A nanobody against a Spiroplasma imine deaminase

The target was a reactive intermediate/imine deaminase from Spiroplasma sp. ChiS, possibly a single domain of it. The site was a patch of loops mixing hydrophobic, polar and positively charged side chains. All structures and binding outcomes here were computed predictions, not experimental measurements.

Target sequence: MSKKIISTHLAPKAIGSYSQAFKIGNFLYVSGQLPLDPTTMMIEGTTITEQAKCPLENLKAIVQSAGYSLTDVIKVNIFLKDINDFPAMNEVYQKYFTENFPARSAVAVSNFPKNALVEIEAIGSLREEN

Starting nanobody: QVQLQESGGGLVQAGGSLKLSCTASGLIISRHETGWFRQIARKKREFVASIDDGDGYTNYLDSVKGRFIISRDDAKNTLYLQMNSLKPEDTAVYYCAAIDPDPYYSFGDPWAYWGQGTQVTVSS

Numbering runs sequentially along each chain rather than following an antibody scheme.

At the outset, the nanobody's CDR2 faced target His9, Lys13 and Thr39, its framework met target Thr39, Thr40 and Met42, and its CDR3 covered target Ile15, Leu36 and Met41. Each design added mutations to the incumbent, the best nanobody so far, and was compared with it. Mutations always refer to the nanobody.

The first design, Tyr57Thr with Gly108His, was strongly disfavored by the calculation. Tyr57 in CDR2 had rested against target His9, while Gly108 in CDR3 had grazed target Pro113. The mutant could not be placed reliably, so either the lost ring or the added bulk might have been responsible.

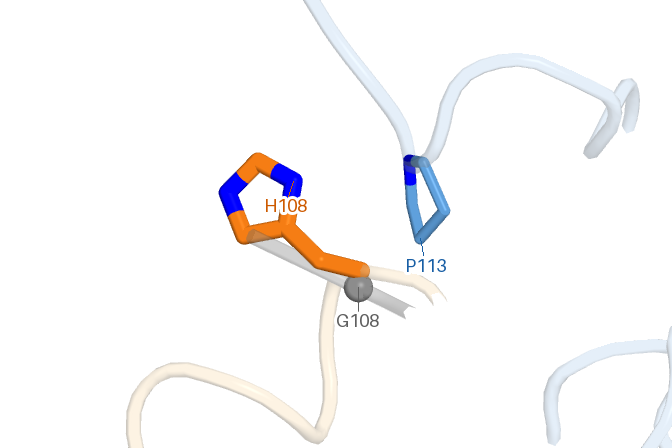
Gly108His beside target Pro113, with the old side chain gray, the new one orange and target residues blue. Each close-up shows one of several predicted models, with close polar atoms joined by dashes; only those that persist from model to model count as bonds in the text.

With Asp52Leu and Phe107Tyr, predicted affinity was essentially unchanged. Leucine in CDR2 still touched target Lys13 but could not form the aspartate's salt bridge, and tyrosine in CDR3 lost the phenylalanine's faint contacts with target Pro113 and Lys114. That bridge seemed dispensable, perhaps because nanobody Asp53 also paired with Lys13.

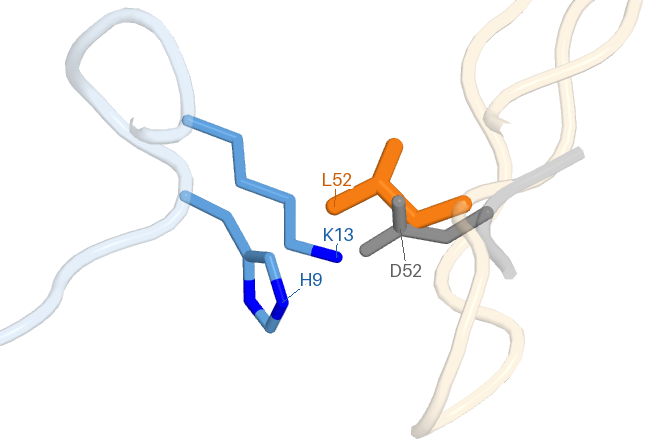
Asp52Leu with target His9 and Lys13.

Asp52Thr with Asn59His came out level in the prediction. Threonine likewise stayed against target Lys13 without the bridge, and histidine took over the asparagine's contact with target Thr39. Both CDR2 positions appeared to accept neutral replacements.

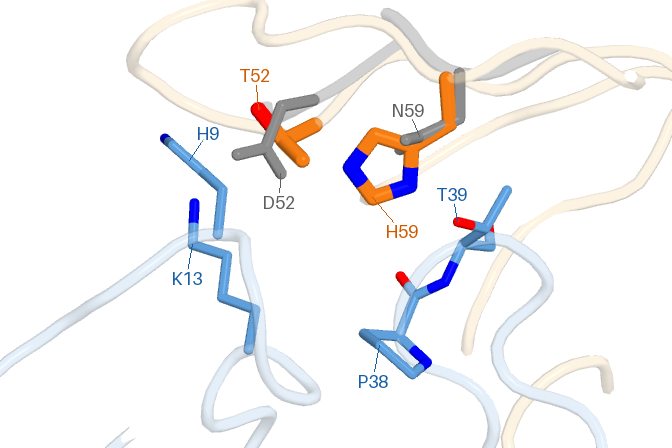
Asn59His and Asp52Thr with target His9, Lys13, Pro38 and Thr39.

Predicted affinity fell sharply with Tyr57Leu and Pro110Ser. Besides removing the ring beside target His9, this put a small polar residue where a CDR3 proline had met target Ile15, Leu36 and Met41. Serine seemed poorly suited to those greasy neighbors, but no dependable complex emerged to separate the effects.

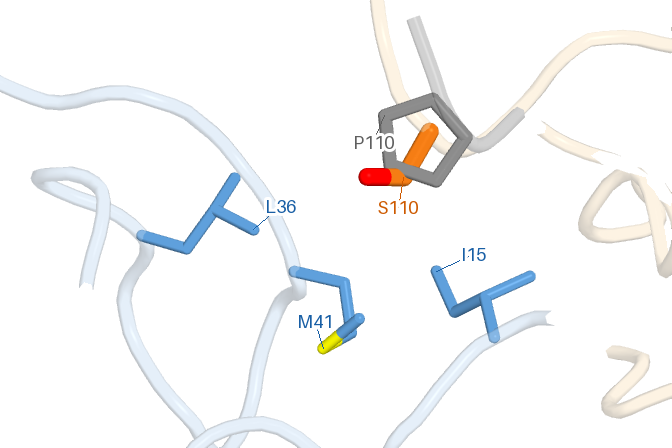
Pro110Ser with target Ile15, Leu36 and Met41.

Asp53Glu with Asp100Val was computed to be roughly neutral. The longer glutamate preserved the CDR2 salt bridge to target Lys13, and valine in CDR3 gave up only a marginal contact with target Ile15.

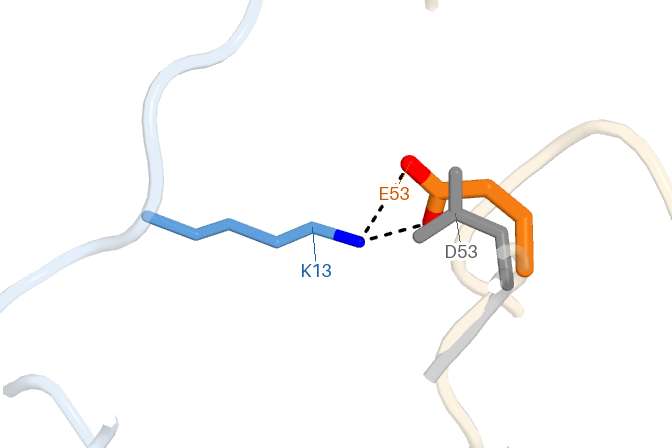
Asp53Glu with target Lys13.

Ile99Val with Gly108Arg came out behind in the prediction. Valine shortened a CDR3 side chain that had lain against target Ile15 and Met41, while arginine added bulk and charge near target Pro113. Either could have spoiled the fit, and the binding geometry was left uncertain.

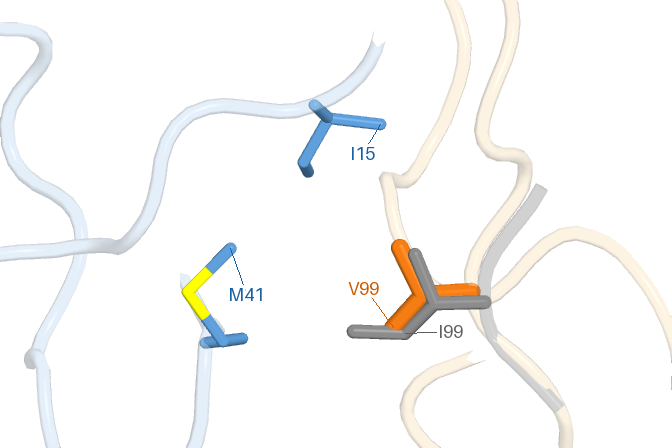
Ile99Val with target Ile15 and Met41.

For Tyr104Arg with Phe107Leu, both in CDR3, predicted affinity rose. Neither residue at 104 made a persistent target contact in this comparison. Where phenylalanine had skimmed target Pro113 and Lys114, leucine lightly touched target Tyr18, Leu34, Leu36 and Pro113. Such slender contacts did not explain the gain, but the pair became the incumbent.

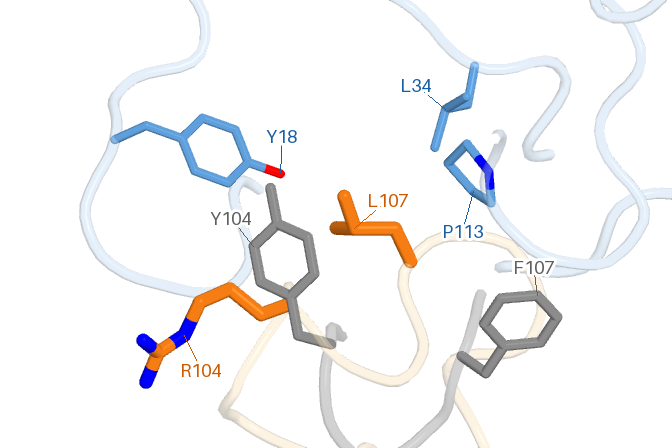
Phe107Leu and Tyr104Arg with target Tyr18, Leu34 and Pro113, the old nanobody overlaid on the new pose.

Tyr105Leu with Pro110Ile was favored by the calculation. CDR3 position 105 stayed clear of the target, while isoleucine kept the proline's contact with target Leu36 and exchanged Ile15 and Met41 for Pro113. Nanobody Leu107 now met target Asn111, and nanobody Gly108 and Trp111 gained hydrogen bonds to the backbones of target Lys114 and Met41, respectively. Removing the rigid proline may have let the loop settle closer. Both mutations were carried forward.

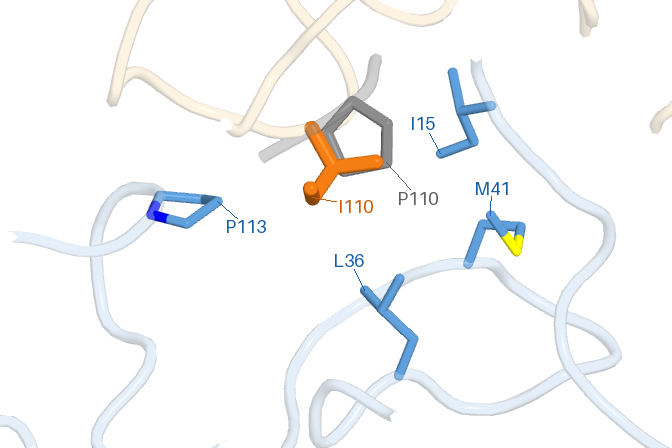
Pro110Ile with target Ile15, Leu36, Met41 and Pro113.

Asp53Gln with Tyr57Gln gave a much lower predicted affinity. Gln53 lost the salt bridge to target Lys13 and only brushed target Ala14, while Gln57 lost touch with target His9. Nanobody Glu33 picked up a bridge to the lysine, apparently without making up for these losses.

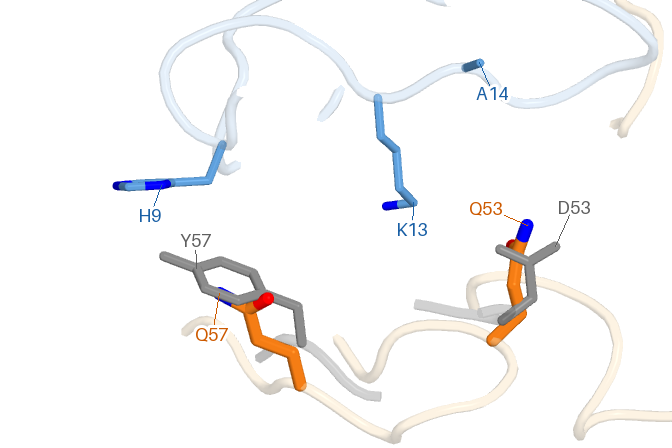
Asp53Gln and Tyr57Gln with target His9, Lys13 and Ala14.

Tyr57Glu with Ile99Gly was computed to be highly unfavorable. An acid replaced the ring beside target His9, and glycine removed the side chain covering target Ile15 and Met41. The model found no convincing arrangement, plausibly because two packing contacts were stripped away together.

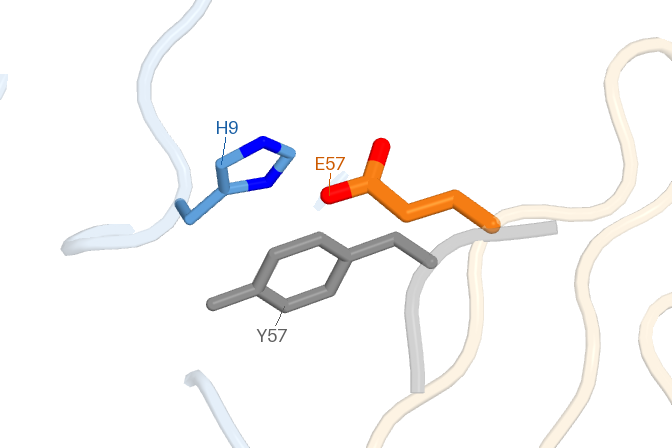
Tyr57Glu with target His9.

Asp55Gly with Leu107Met came out far behind in the prediction. Glycine dropped a slight CDR2 contact with target His9. Leu107 had lain against target Asn111 and Phe112 and formed a backbone hydrogen bond with target Lys114, but methionine kept only the Asn111 contact. The nanobody shifted, breaking salt bridges from its Asp53 to target Lys13 and its Asp109 to target Lys114, so the damage seemed to spread beyond the mutated positions.

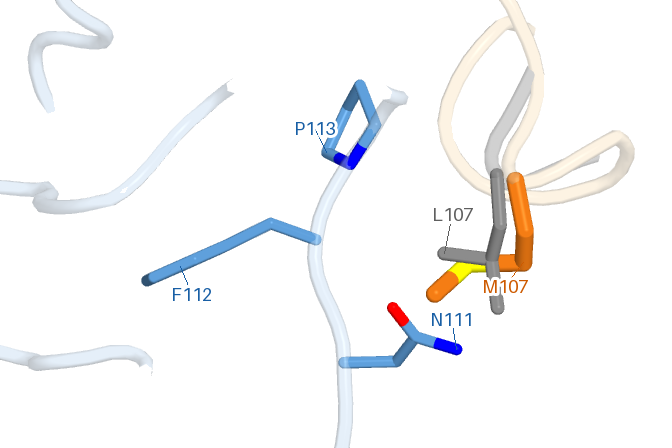
Leu107Met with target Asn111, Phe112 and Pro113.

Ile99Arg with Leu107Pro was heavily disfavored by the calculation. Arginine brought charge to the spot facing hydrophobic target Ile15 and Met41. Proline, rigid and lacking an amide hydrogen, may have disrupted the backbone pairing with target Lys114. Without a trustworthy structure, both explanations remained conjecture.

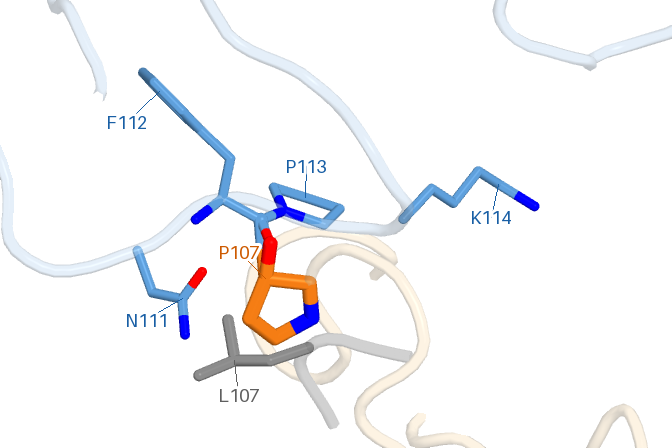
Leu107Pro with target Asn111, Phe112, Pro113 and Lys114.

With Arg104Gln and Ile110Arg, predicted affinity fell steeply. In the incumbent, Arg104 formed a salt bridge with target Glu119, hydrogen-bonded to target Tyr18 and the Gly32 backbone, and touched target Leu34. Glutamine kept none of this. Arg110 traded target Pro113 for Met41 while remaining against hydrophobic Leu36, probably an awkward place for a charge. Nanobody Leu107, Asp109 and Trp111 each lost a contact too.

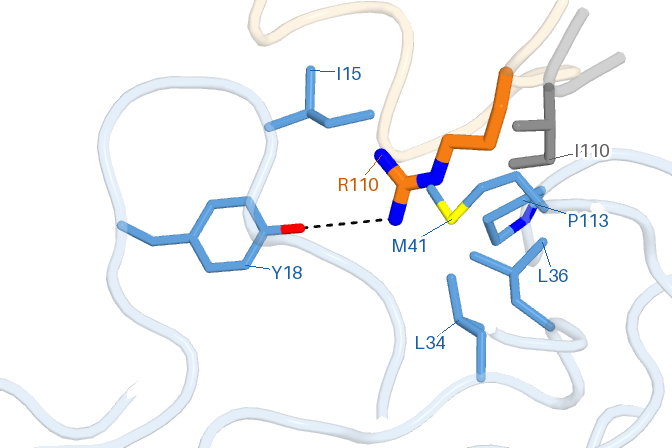
Ile110Arg with target Ile15, Tyr18, Leu34, Leu36, Met41 and Pro113.

Predicted affinity was far lower for Glu33Gln with Trp111Ser. Glu33 in CDR1 had only fringed target Lys13 and Met41, whereas Trp111 in CDR3 had leaned on target Met41 and hydrogen-bonded to its backbone and that of Thr40. Losing the tryptophan seemed the likelier cause, although the mutant yielded no credible pose.

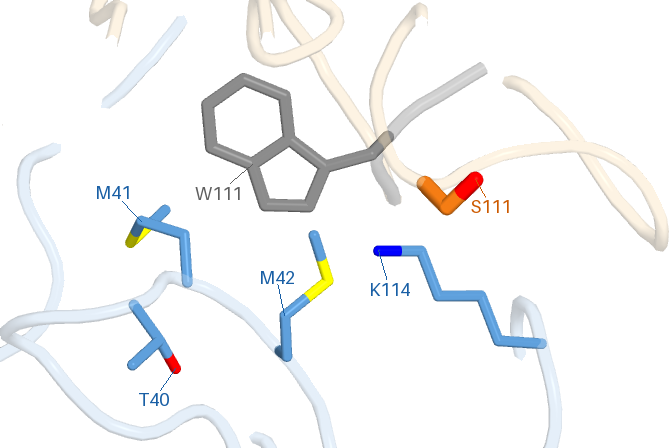
Trp111Ser with target Thr40, Met41, Met42 and Lys114.

Glu33Tyr with Ser106Met came out ahead in the prediction. Tyrosine turned the glutamate's glancing contacts into real packing against target Lys13, Ile15 and Met41, its ring plausibly suiting both the hydrophobic pair and the lysine's carbon chain. Methionine in CDR3 just reached target Pro113, where serine had made no lasting contact. Although nanobody Leu107 left target Asn111, this became the incumbent.

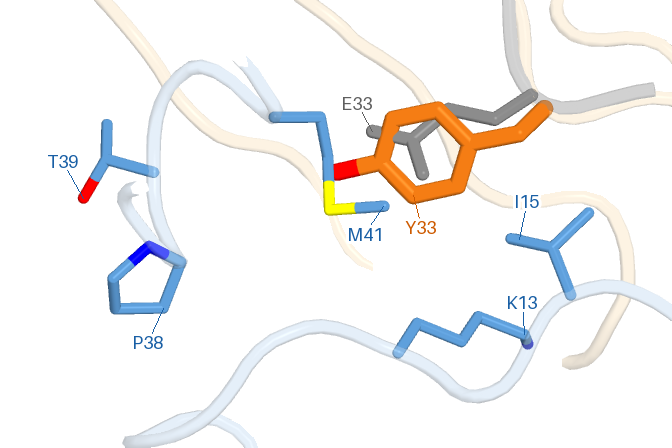
Glu33Tyr with target Lys13, Ile15, Pro38, Thr39 and Met41.

Asp52Glu with Trp111Met was computed to be very unfavorable. Glutamate retained the packing and salt bridge with target Lys13, but methionine lost the tryptophan's hydrogen bonds and only skirted target Thr40, Met41 and Met42. Nanobody Tyr33 left target Lys13 and Ile15 and bonded to the Thr39 backbone, while nanobody Ile110 lost target Pro113. Hydrophobicity alone seemed insufficient at 111.

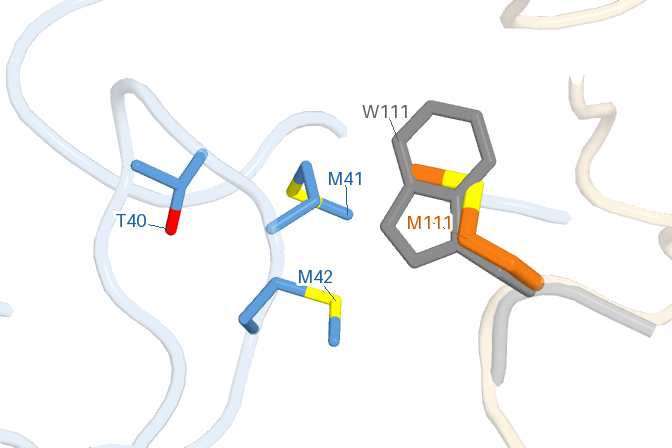
Trp111Met with target Thr40, Met41 and Met42.

Predicted affinity fell with Tyr57Trp and Ile110Glu. Tryptophan maintained the contact with target His9. Glutamate stayed by target Leu36 but swapped Ile43 and Pro113 for Met41 and Lys114, and that lysine lost its backbone bond to nanobody Gly108 and its bridge to nanobody Asp109. A charge at 110 again looked ill suited, though it was never tested alone.

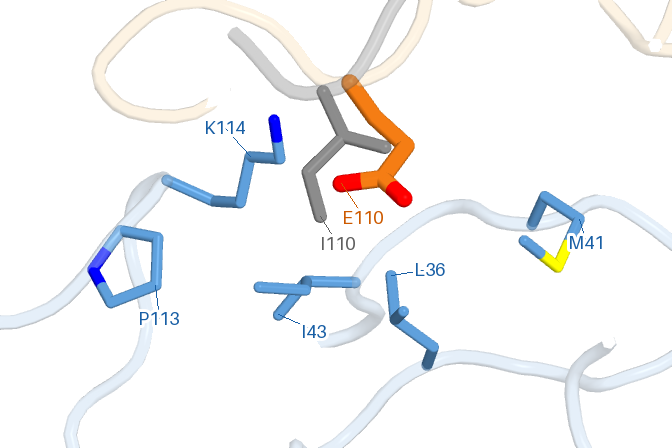
Ile110Glu with target Leu36, Met41, Ile43, Pro113 and Lys114.

Ser50Asp with Asn59Asp, both in CDR2, was strongly disfavored by the calculation. Asp50 kept the serine's light touch on target Thr39 and added one on Met41, Asp59 remained against target Thr39, and nanobody Tyr33 lost target Ile15. These small changes hardly accounted for the drop, but two acids beside an uncharged surface may have been costly to shield from water.

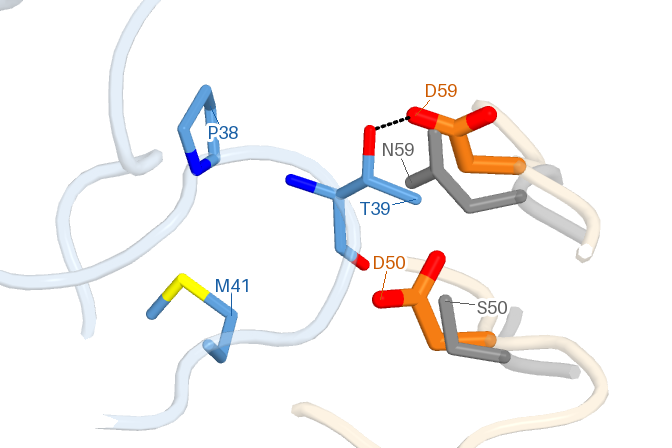
Asn59Asp and Ser50Asp with target Pro38, Thr39 and Met41.

The best design overall therefore combined Glu33Tyr, Tyr104Arg, Tyr105Leu, Ser106Met, Phe107Leu and Pro110Ile. It came out far ahead of the starting nanobody in the prediction, with a confidently modelled interface.

Final nanobody: QVQLQESGGGLVQAGGSLKLSCTASGLIISRHYTGWFRQIARKKREFVASIDDGDGYTNYLDSVKGRFIISRDDAKNTLYLQMNSLKPEDTAVYYCAAIDPDPRLMLGDIWAYWGQGTQVTVSS

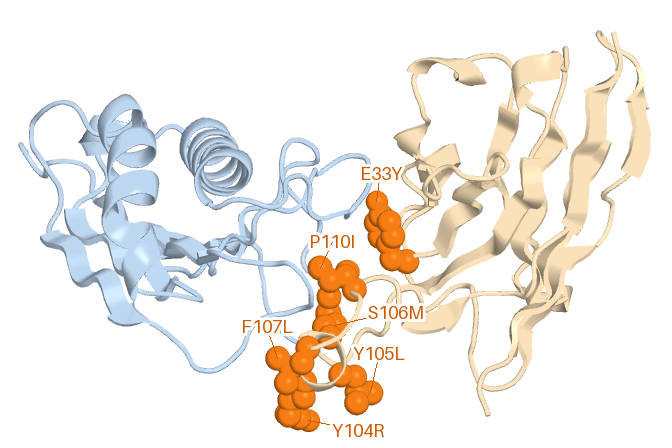
The final complex, with the target pale blue, the nanobody pale orange and side chains that differ from the start as orange spheres.

So what did this target want? Because mutations came in pairs, individual preferences remained inferences. The predictions favored covering target Ile15, Leu36, Met41, Ile43 and Pro113 with nanobody Tyr33, Ile99 and Ile110, and keeping a tryptophan at 111 to bond with the target's backbone. They favored an acid at nanobody 53 for target Lys13, another at 109 for target Lys114, and backbone pairing with that second lysine through nanobody Leu107 and Gly108. Nanobody Tyr57 against target His9 belonged to every incumbent, as did the unmutated framework residues Phe37 and Phe47, which met target Met42, Thr39 and Thr40. Nanobody Arg104 was retained, although its contacts were not consistently seen, while position 52 tolerated neutral side chains.

The predictions disfavored designs that shrank or charged nanobody position 99, put polar or charged residues at 110, enlarged Gly108, replaced Tyr57 or Trp111, swapped Leu107 for methionine or proline, or placed two acids beside target Thr39.